The target is the NIL domain-containing protein from Chloroflexota; the sequence shown may be one domain of it.

Target sequence: MFAKTVKEQILRIRVPGDIPYETLFDQIFSKYLLRANLIAVESVQAGTLTELLYGIEFKRGVTPQDFLQELRKLNDNNKIALVRGYHEVDL

Starting nanobody, the first reference: DVQLVESGGGLVNPGGSLRLSCAASGRTVSSYGMGWFRQAPGKEREFVVAINRRGVSADAVSLEGRFTISRDNAKNTVYLQINSLRPEDTAVYYCASDGAGSSRLLYFDDEYDYWGQGTLVTVSS

A model of the two together, with the target as the first chain:
Amino acid sequence: MFAKTVKEQILRIRVPGDIPYETLFDQIFSKYLLRANLIAVESVQAGTLTELLYGIEFKRGVTPQDFLQELRKLNDNNKIALVRGYHEVDL
Amino acid sequence: DVQLVESGGGLVNPGGSLRLSCAASGRTVSSYGMGWFRQAPGKEREFVVAINRRGVSADAVSLEGRFTISRDNAKNTVYLQINSLRPEDTAVYYCASDGAGSSRLLYFDDEYDYWGQGTLVTVSS
């Protein structure tokens, strides 16, 4: 890619390490997002948690706070960050 | 013995602006990830904004771009510029630094090893 992304919205979310994550958020993503791209998956906290990094684009008219509340129902109260800014993928 | 000391908090009117400072000692701010967090009474500490050692920054979407991090390497100081202040911005603001000097942007408080004492910002209602 020749142009850098200036203000991509990034979701970083932790879930328990023993649950299948690939479709966990599909219903919530389809309700709130135009796009979700899984950028990275990492095992953290000595394998007790899986950390997922998504690049996302919200649908018009949705509220990011409602989106975060829905995610909290599924991630077992683990950490979530929704951020904006120029981002480097951490590998 | 890394120390971070926040300053610049106080009482401000809604719609105003405020700049917080984080003076660092025991490390060079340009060589580590630095971040700002805040904690309102009765709430969990939340991410505000971070900058990595390469000068790349990211901010929480919920704050609508009103918060900007910068640094002055000559003064070994990191700043938080807060604009368009609202009563819900009332909180203790903390400066934090990572332990390993990661090139990543760090969004979670458990990724930071050194913390200041915090400075209180009160926005009148």

Residues are numbered sequentially along each chain, not by an antibody scheme. The structures and the effects of the mutations alike were computed from models of the interface; none was measured in an experiment.

The first variant carried two mutations in CDR3, serine in place of Arg104 and aspartate in place of Phe108. In the reference, Arg104 formed a salt bridge with the target's Glu51 but also lay near the like-charged Arg12 of the target. Phe108 packed against target residues Arg12, Arg14, Lys79, Ile80 and Ala81. The variant came out far behind in the prediction, and the reference was kept. Neither new side chain was placed with confidence. The pair exchanged a charged residue and a large aromatic one for small polar or acidic ones, so lost packing is a plausible cause, but this variant could not divide the blame.

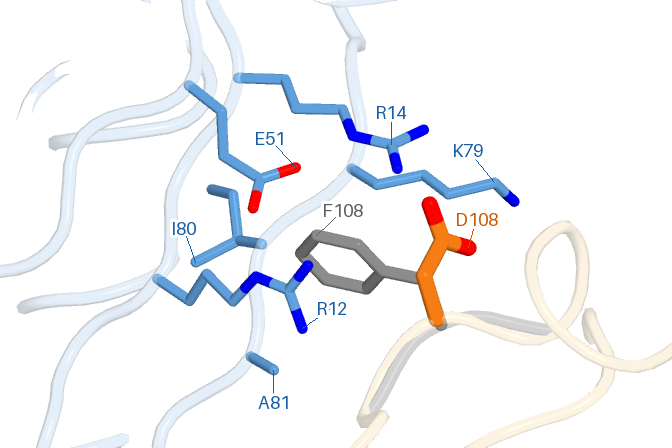
Close-up of aspartate in place of Phe108, laid onto the earlier design's pose, with the old side chain gray, the new one orange and target residues Arg12, Arg14, Glu51, Lys79, Ile80 and Ala81 blue. Each close-up shows one of several predicted models, with close polar atoms joined by dashes; some don't hold up in repeat predictions, and the text doesn't count them.

The second variant combined asparagine in place of Asp59 in CDR2 with glutamate in place of Leu105 and arginine in place of Asp109, both in CDR3. Asp59 had paired with the target's Arg84 through a salt bridge, packing and a backbone-to-backbone hydrogen bond. Asp109 had formed a salt bridge with the target's Lys79, while Leu105 had only slight contact with the target's Arg12 and Tyr86. The calculation strongly disfavored the combination, and the reference stood. No dependable contacts could be assigned to the three new residues. Two negative charges facing positive target residues had been removed, which probably hurt, though the three effects remained entangled.

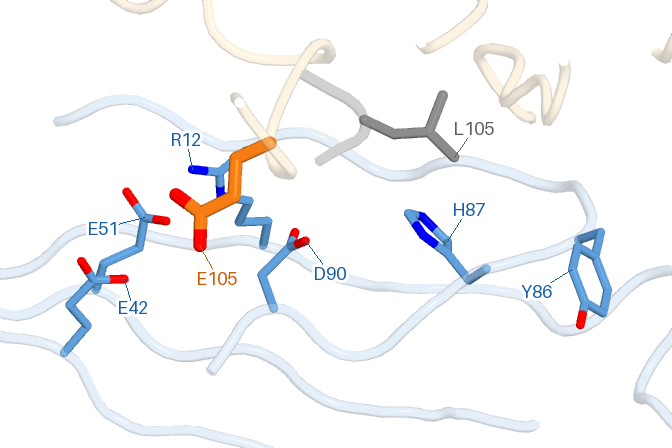
Close-up of glutamate in place of Leu105, laid onto the earlier design's pose, with target residues Arg12, Glu42, Glu51, Tyr86, His87 and Asp90.

Next came a single mutation in CDR2, glutamate in place of Ala58. The small alanine had packed against the target's Val83. The variant was predicted to bind worse, and alanine was retained. The position of the glutamate was uncertain in the model. A likely reason is that a longer, charged side chain suited this nonpolar contact less well than a methyl group.

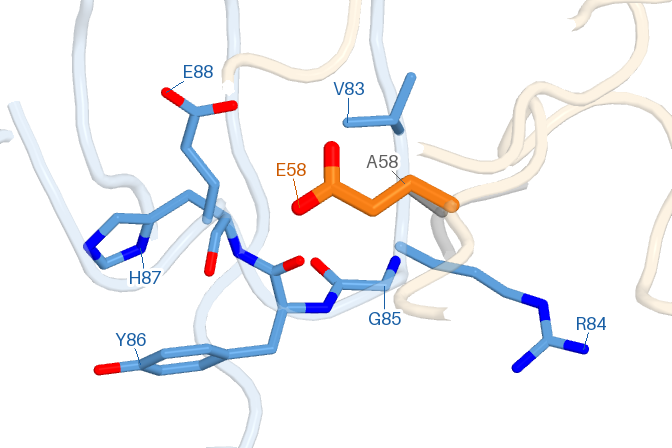
Close-up of glutamate in place of Ala58, with target residues Val83, Arg84, Gly85, Tyr86, His87 and Glu88.

At the CDR3 position already changed in the first variant, lysine was then tried in place of Arg104. The arginine had its salt bridge with the target's Glu51 and its unfavorable neighbor, the target's Arg12. Predicted affinity was essentially unchanged, and the reference kept its arginine. Lysine made no lasting contact with the target, while the binder's Val61 gained packing against the target's Pro64. The attraction to Glu51 may have been worth little overall because of the nearby positive charge.

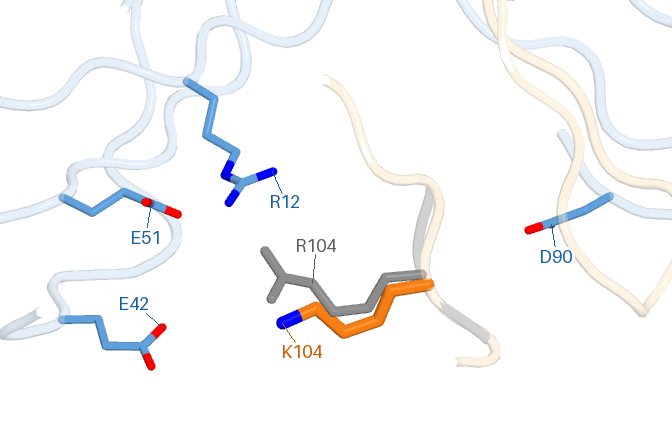
Close-up of lysine in place of Arg104, with target residues Arg12, Glu42, Glu51 and Asp90.

Valine in place of Phe108 tested a smaller nonpolar residue in CDR3. The phenylalanine spanned the target's Arg12, Arg14, Lys79, Ile80 and Ala81. Predicted binding was much weaker, so phenylalanine stayed. The model gave no reliable placement for the valine. Valine is also hydrophobic, which suggests that the size or aromatic ring of phenylalanine mattered here, and not hydrophobicity alone.

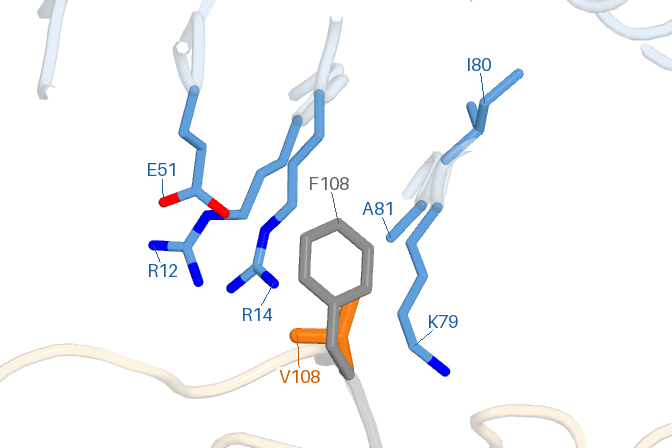
Close-up of valine in place of Phe108, with target residues Arg12, Arg14, Glu51, Lys79, Ile80 and Ala81.

The following variant placed aspartate at Phe108 without any companion mutation. The contacts at stake were the same: packing on the target's Arg12, Arg14, Lys79, Ile80 and Ala81. The mutation was heavily disfavored by the calculation, and the reference did not change. Aspartate could not be positioned confidently, even with three positively charged target residues nearby. Its charge apparently did not make up for the lost aromatic surface. This mutation alone was therefore enough to produce a large predicted loss like that of the first variant.

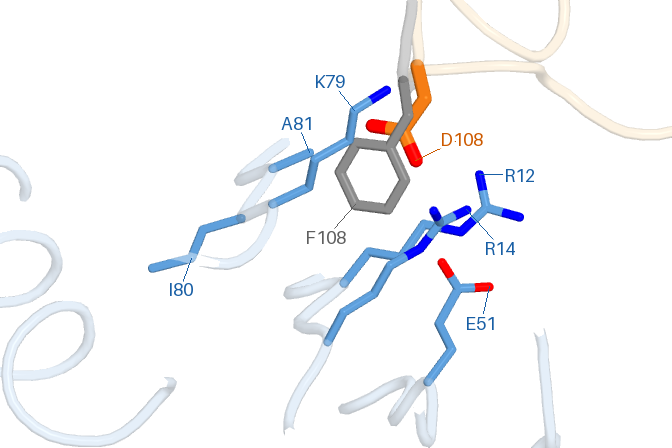
Close-up of aspartate alone in place of Phe108, with target residues Arg12, Arg14, Glu51, Lys79, Ile80 and Ala81.

In CDR2, glycine was tried in place of Arg54, a residue with no lasting contact with the target in the reference. The prediction showed no meaningful difference, and Arg54 was kept. Glycine likewise made no lasting contact. The simplest inference is that, in this pose, the arginine side chain contributed little that could be lost.

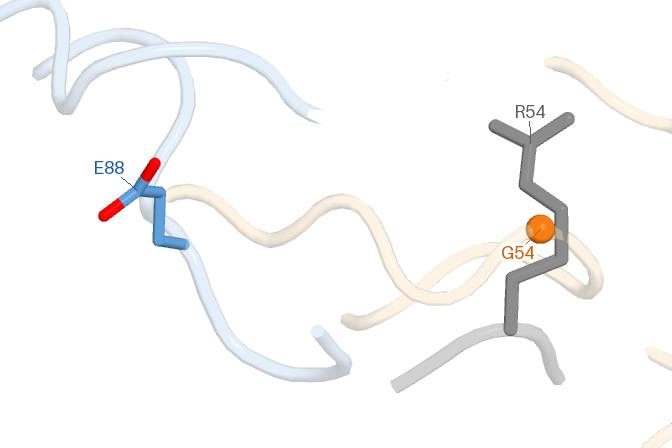
Close-up of glycine in place of Arg54, with target residue Glu88.

Two CDR3 mutations were then paired: aspartate in place of Leu105 and serine in place of Tyr107. Leu105 had touched the target's Arg12 and Tyr86 only lightly, whereas Tyr107 had packed on the target's Arg12, Ala81 and Val83. The variant came out ahead in the prediction, and both mutations were carried into the new reference. Asp105 packed on Arg12, and its backbone formed a hydrogen bond to Tyr86; Ser107 formed a hydrogen bond to Arg12. Elsewhere, the binder's Ala58 gained packing on the target's Gly85 and Tyr86, and the binder's Glu111 was no longer close to the like-charged Glu51 of the target. Polar or acidic groups near Arg12 offer a reasonable explanation, but the two contributions were not separated.

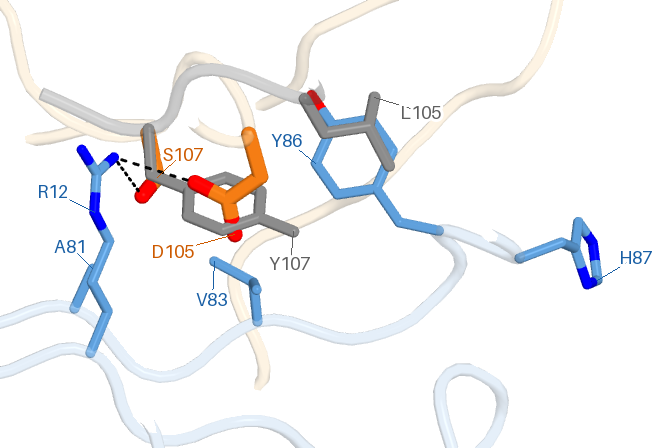
Close-up of aspartate in place of Leu105 and serine in place of Tyr107, with target residues Arg12, Ala81, Val83, Tyr86 and His87.

From that reference, three CDR3 residues changed together: alanine replaced Ser102, leucine replaced Asp105, and serine replaced Asp110. Ser102 had no lasting target contact. Asp105 had its packing on Arg12 and backbone hydrogen bond to Tyr86, while Asp110 had a salt bridge with the target's Arg14, a hydrogen bond to Gln45 and packing on Lys79. Predicted affinity increased, and all three mutations were carried forward alongside Ser107. Leu105 now packed on the target's Arg12, Leu53 and Leu91 and kept the backbone hydrogen bond to Tyr86. Ser110 formed a hydrogen bond to Lys79, and Ala102 remained without contact. The binder's Ala58 lost its packing on Gly85, and Arg104 lost both its salt bridge with Glu51 and its proximity to Arg12. Leucine's nonpolar contact with Leu53 and Leu91 may have helped, but the gain belonged to the set.

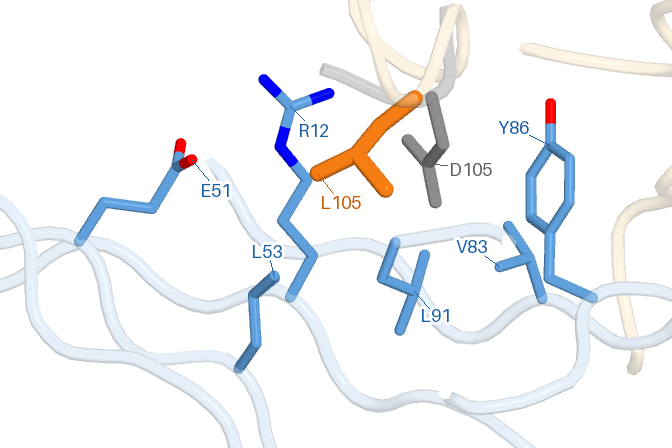
Close-up of leucine in place of Asp105, with target residues Arg12, Glu51, Leu53, Val83, Tyr86 and Leu91.

The next variant put glutamine in place of Phe108 and tyrosine in place of Asp109. Phe108 retained its broad packing in the updated reference, and Asp109 its salt bridge with the target's Lys79. The variant was predicted to bind far worse, and neither mutation was adopted. Both replacements lacked a trustworthy placement. The pair removed an aromatic ring at one position and a negative charge at the other, either of which could plausibly have weakened the interface.

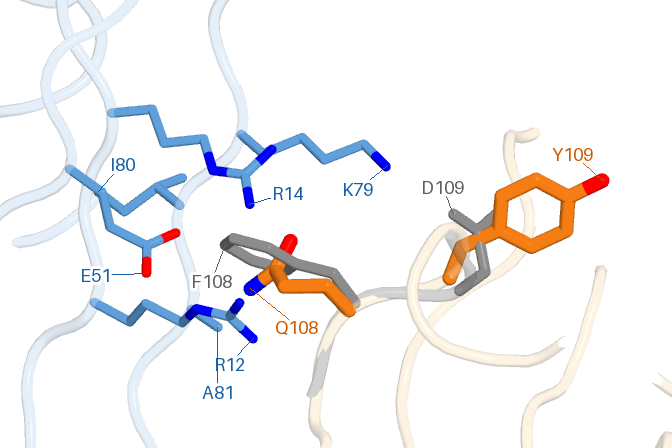
Close-up of glutamine in place of Phe108 and tyrosine in place of Asp109, laid onto the earlier design's pose, with target residues Arg12, Arg14, Glu51, Lys79, Ile80 and Ala81.

Proline in place of Leu105 was then combined with tyrosine in place of Ser107, the latter restoring the starting residue. Leu105 packed on the target's Arg12, Leu53 and Leu91 and had its backbone hydrogen bond to Tyr86; Ser107 had a hydrogen bond to Arg12. The calculation placed this variant far behind, leaving the reference intact. Neither new residue had a well-defined contact. Proline restricts the backbone and may have disturbed the loop, but the result could not be assigned to it alone.

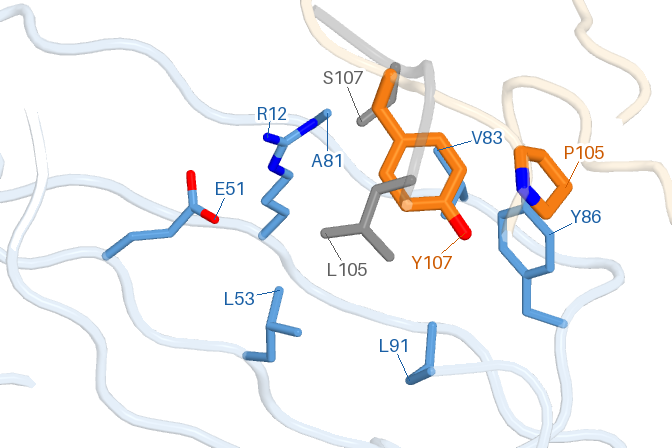
Close-up of proline in place of Leu105 and tyrosine in place of Ser107, laid onto the earlier design's pose, with target residues Arg12, Glu51, Leu53, Ala81, Val83, Tyr86 and Leu91.

Isoleucine in place of Phe108 offered a larger aliphatic group than valine. Phenylalanine still covered the target's Arg12, Arg14, Lys79, Ile80 and Ala81. Predicted binding was again much weaker, and phenylalanine remained. The binder shifted in the model, with Ile108 packing on Arg12 and Leu53 instead. The binder's Glu44 gained a salt bridge with the target's Arg14 and a hydrogen bond to Gln45, and Arg54 gained a salt bridge with Glu88. In exchange, the binder's Val61 lost packing on Gln9, Arg104 a salt bridge with Glu42, and Leu105 its packing on Arg12. The new ionic contacts evidently did not compensate, consistent with a need for the aromatic ring.

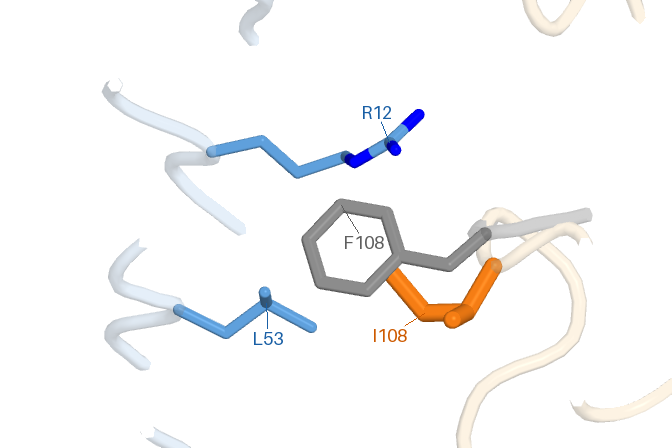
Close-up of isoleucine in place of Phe108, with the old binder laid onto the new pose and target residues Arg12 and Leu53.

Methionine in place of Val56 in CDR2 was paired with tyrosine in place of Ser110 in CDR3. Val56 had packed on the target's Tyr86, and Ser110 had formed a hydrogen bond to Lys79. The pair fell far behind in the prediction and was not carried forward. The pose shifted: Met56 packed on Tyr86 and Glu88, while Tyr110 packed on and hydrogen-bonded to Arg14. The binder's Arg54 gained a salt bridge with Glu88, and Leu105 gained packing on Val83. However, Leu105 lost Leu53 and its backbone hydrogen bond to Tyr86, and Ala58 lost its packing on Tyr86. The added bulk may have forced the shift, although which residue did so was unclear.

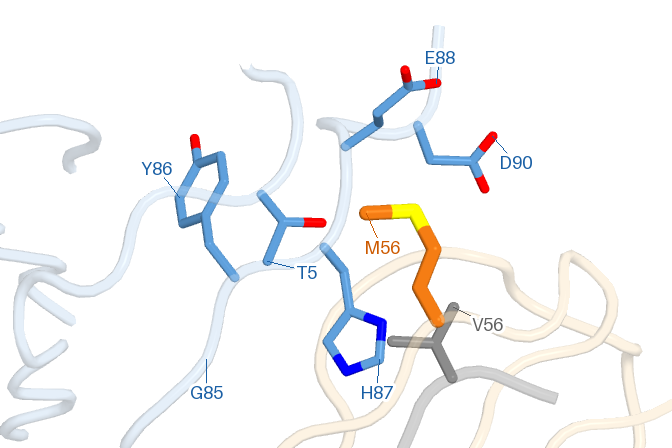
Close-up of methionine in place of Val56, with target residues Thr5, Gly85, Tyr86, His87, Glu88 and Asp90.

Another CDR3 pair introduced tyrosine in place of Phe108 and lysine in place of Ser110. It altered the phenylalanine's packing surface and the serine's hydrogen bond to the target's Lys79. The variant was strongly disfavored by the calculation, so both original residues were retained. Neither replacement was confidently placed. Lysine brought another positive charge toward Lys79, a plausible source of repulsion, but the tyrosine's share was unresolved.

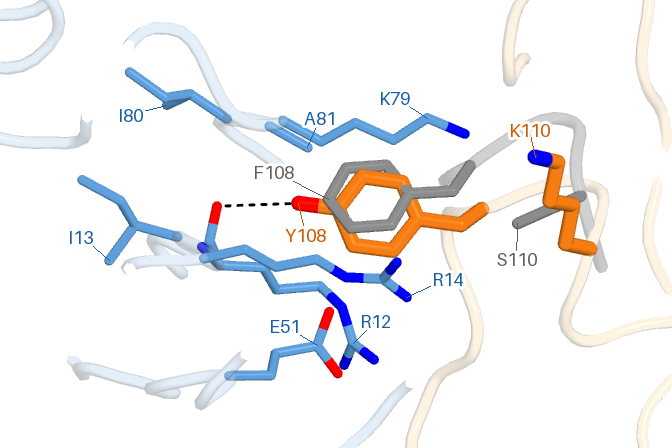
Close-up of tyrosine in place of Phe108 and lysine in place of Ser110, with target residues Arg12, Ile13, Arg14, Glu51, Lys79, Ile80 and Ala81.

Tryptophan was next tried in place of Ala58, which packed on the target's Tyr86 in this reference. Predicted affinity decreased sharply, and alanine was kept. The tryptophan did pack, on the target's Val83, Arg84 and Gly85, and the binder's Ser57 gained a backbone-to-backbone hydrogen bond with Tyr86. Yet Val56 lost its packing on Tyr86, and Leu105 lost its backbone hydrogen bond there. The large side chain probably displaced neighboring contacts that a small one allowed.

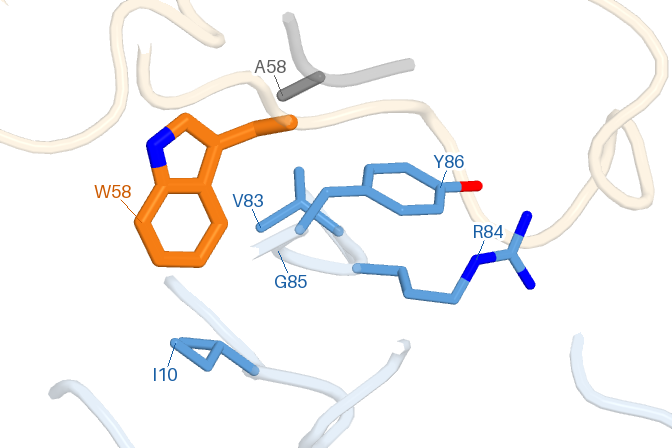
Close-up of tryptophan in place of Ala58, with target residues Ile10, Val83, Arg84, Gly85 and Tyr86.

Two aromatic residues then entered CDR2 together, tyrosine in place of Val56 and tryptophan in place of Asp59. Val56 packed on the target's Tyr86; Asp59 held its salt bridge, packing and backbone hydrogen bond with Arg84. The variant was predicted to bind far worse, and the reference was unchanged. Neither aromatic residue had a clear position in the model. Tryptophan could not replace the negative charge opposite Arg84, a likely contributor, though the tyrosine could also have done harm.

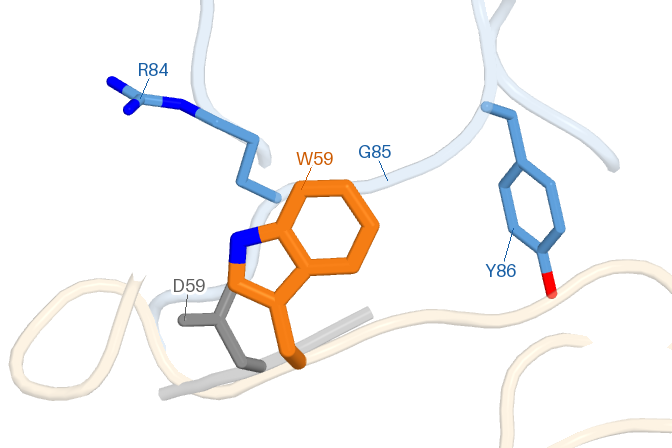
Close-up of tryptophan in place of Asp59, with target residues Arg84, Gly85 and Tyr86.

Asparagine in place of Val56 tested a polar side chain at the same CDR2 position. Valine's contact was its packing on the target's Tyr86. This variant was favored by the calculation, and Asn56 became part of the reference. It packed on the target's His87 and formed a hydrogen bond to Asp90. The binder's Asn52 also gained a hydrogen bond to Asp90, while the Arg104 side chain packed on Asp90 and hydrogen-bonded to its backbone. The hydrogen bond from Ser110 to Lys79 was lost. Asparagine's polarity probably suited the acidic Asp90 better than valine's hydrocarbon side chain did.

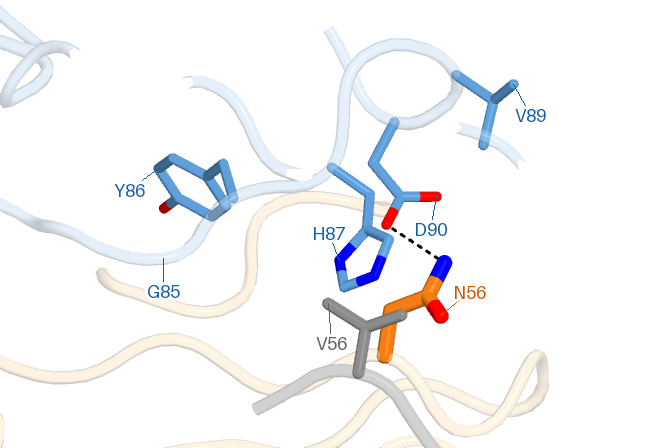
Close-up of asparagine in place of Val56, with target residues Gly85, Tyr86, His87, Val89 and Asp90.

This last reference was the best design overall, with much stronger predicted binding than the starting nanobody. It differed from the start by Asn56, Ala102, Ser107 and Ser110; Leu105 had returned to its original identity.

Final nanobody sequence: DVQLVESGGGLVNPGGSLRLSCAASGRTVSSYGMGWFRQAPGKEREFVVAINRRGNSADAVSLEGRFTISRDNAKNTVYLQINSLRPEDTAVYYCASDGAGASRLLSFDSEYDYWGQGTLVTVSS

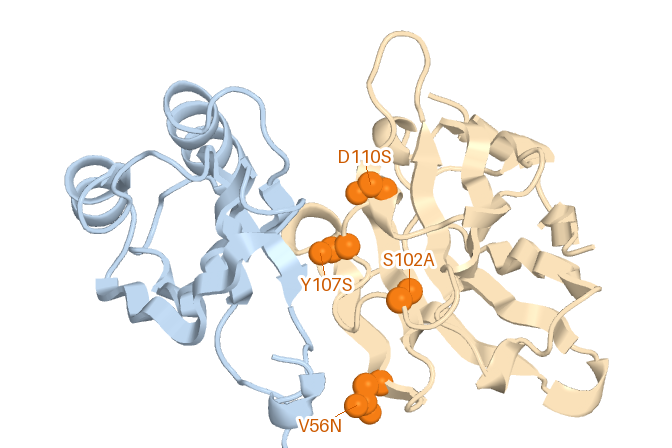
The whole final complex, with the target pale blue, the binder pale orange and the side chains that differ from the start shown as orange spheres.

The predictions favor a binder that sets one large aromatic residue against the strand residues Arg12, Arg14, Ile80 and Ala81 and the neighboring Lys79 of this target. Phenylalanine at binder position 108 did this; valine, isoleucine and aspartate each brought a large predicted loss on their own. Glutamine and tyrosine also appeared in much weaker variants, but only with companion mutations.

Around that center, the target's positive charges favor acidic partners. Binder residues Asp59, Asp109 and Glu111 formed salt bridges with the target's Arg84, Lys79 and Arg12. Replacing Asp59 or Asp109 always accompanied a large predicted loss, though never in isolation, and Glu111 was not tested. An acid was not needed everywhere: Ser110 belonged to a favorable set even though it gave up a salt bridge with Arg14.

Near Tyr86, space appears limited. Binder position 58 favored small alanine over glutamate and, more strongly, over tryptophan. Position 105 favored leucine in the company of Ser107, where it reached the target's Leu53 and kept a backbone hydrogen bond to Tyr86. Aspartate there was also part of an improvement, so leucine is not the only workable choice; proline and glutamate appeared only in much weaker combinations.

At the target's His87 and Asp90, the predictions favor polar side chains able to form hydrogen bonds. Asn56 gave the clearest evidence, as a single mutation, with Asn52 and Arg104 joining it at Asp90. Arg54 formed a salt bridge with Asp90 in the final model, but its replacement by glycine had been neutral in an earlier pose and was not retested.

The main things to avoid are shrinking or charging position 108, adding bulk at position 58, and removing the acids that face Arg84 and Lys79, with the last point less certain because those mutations came in combinations.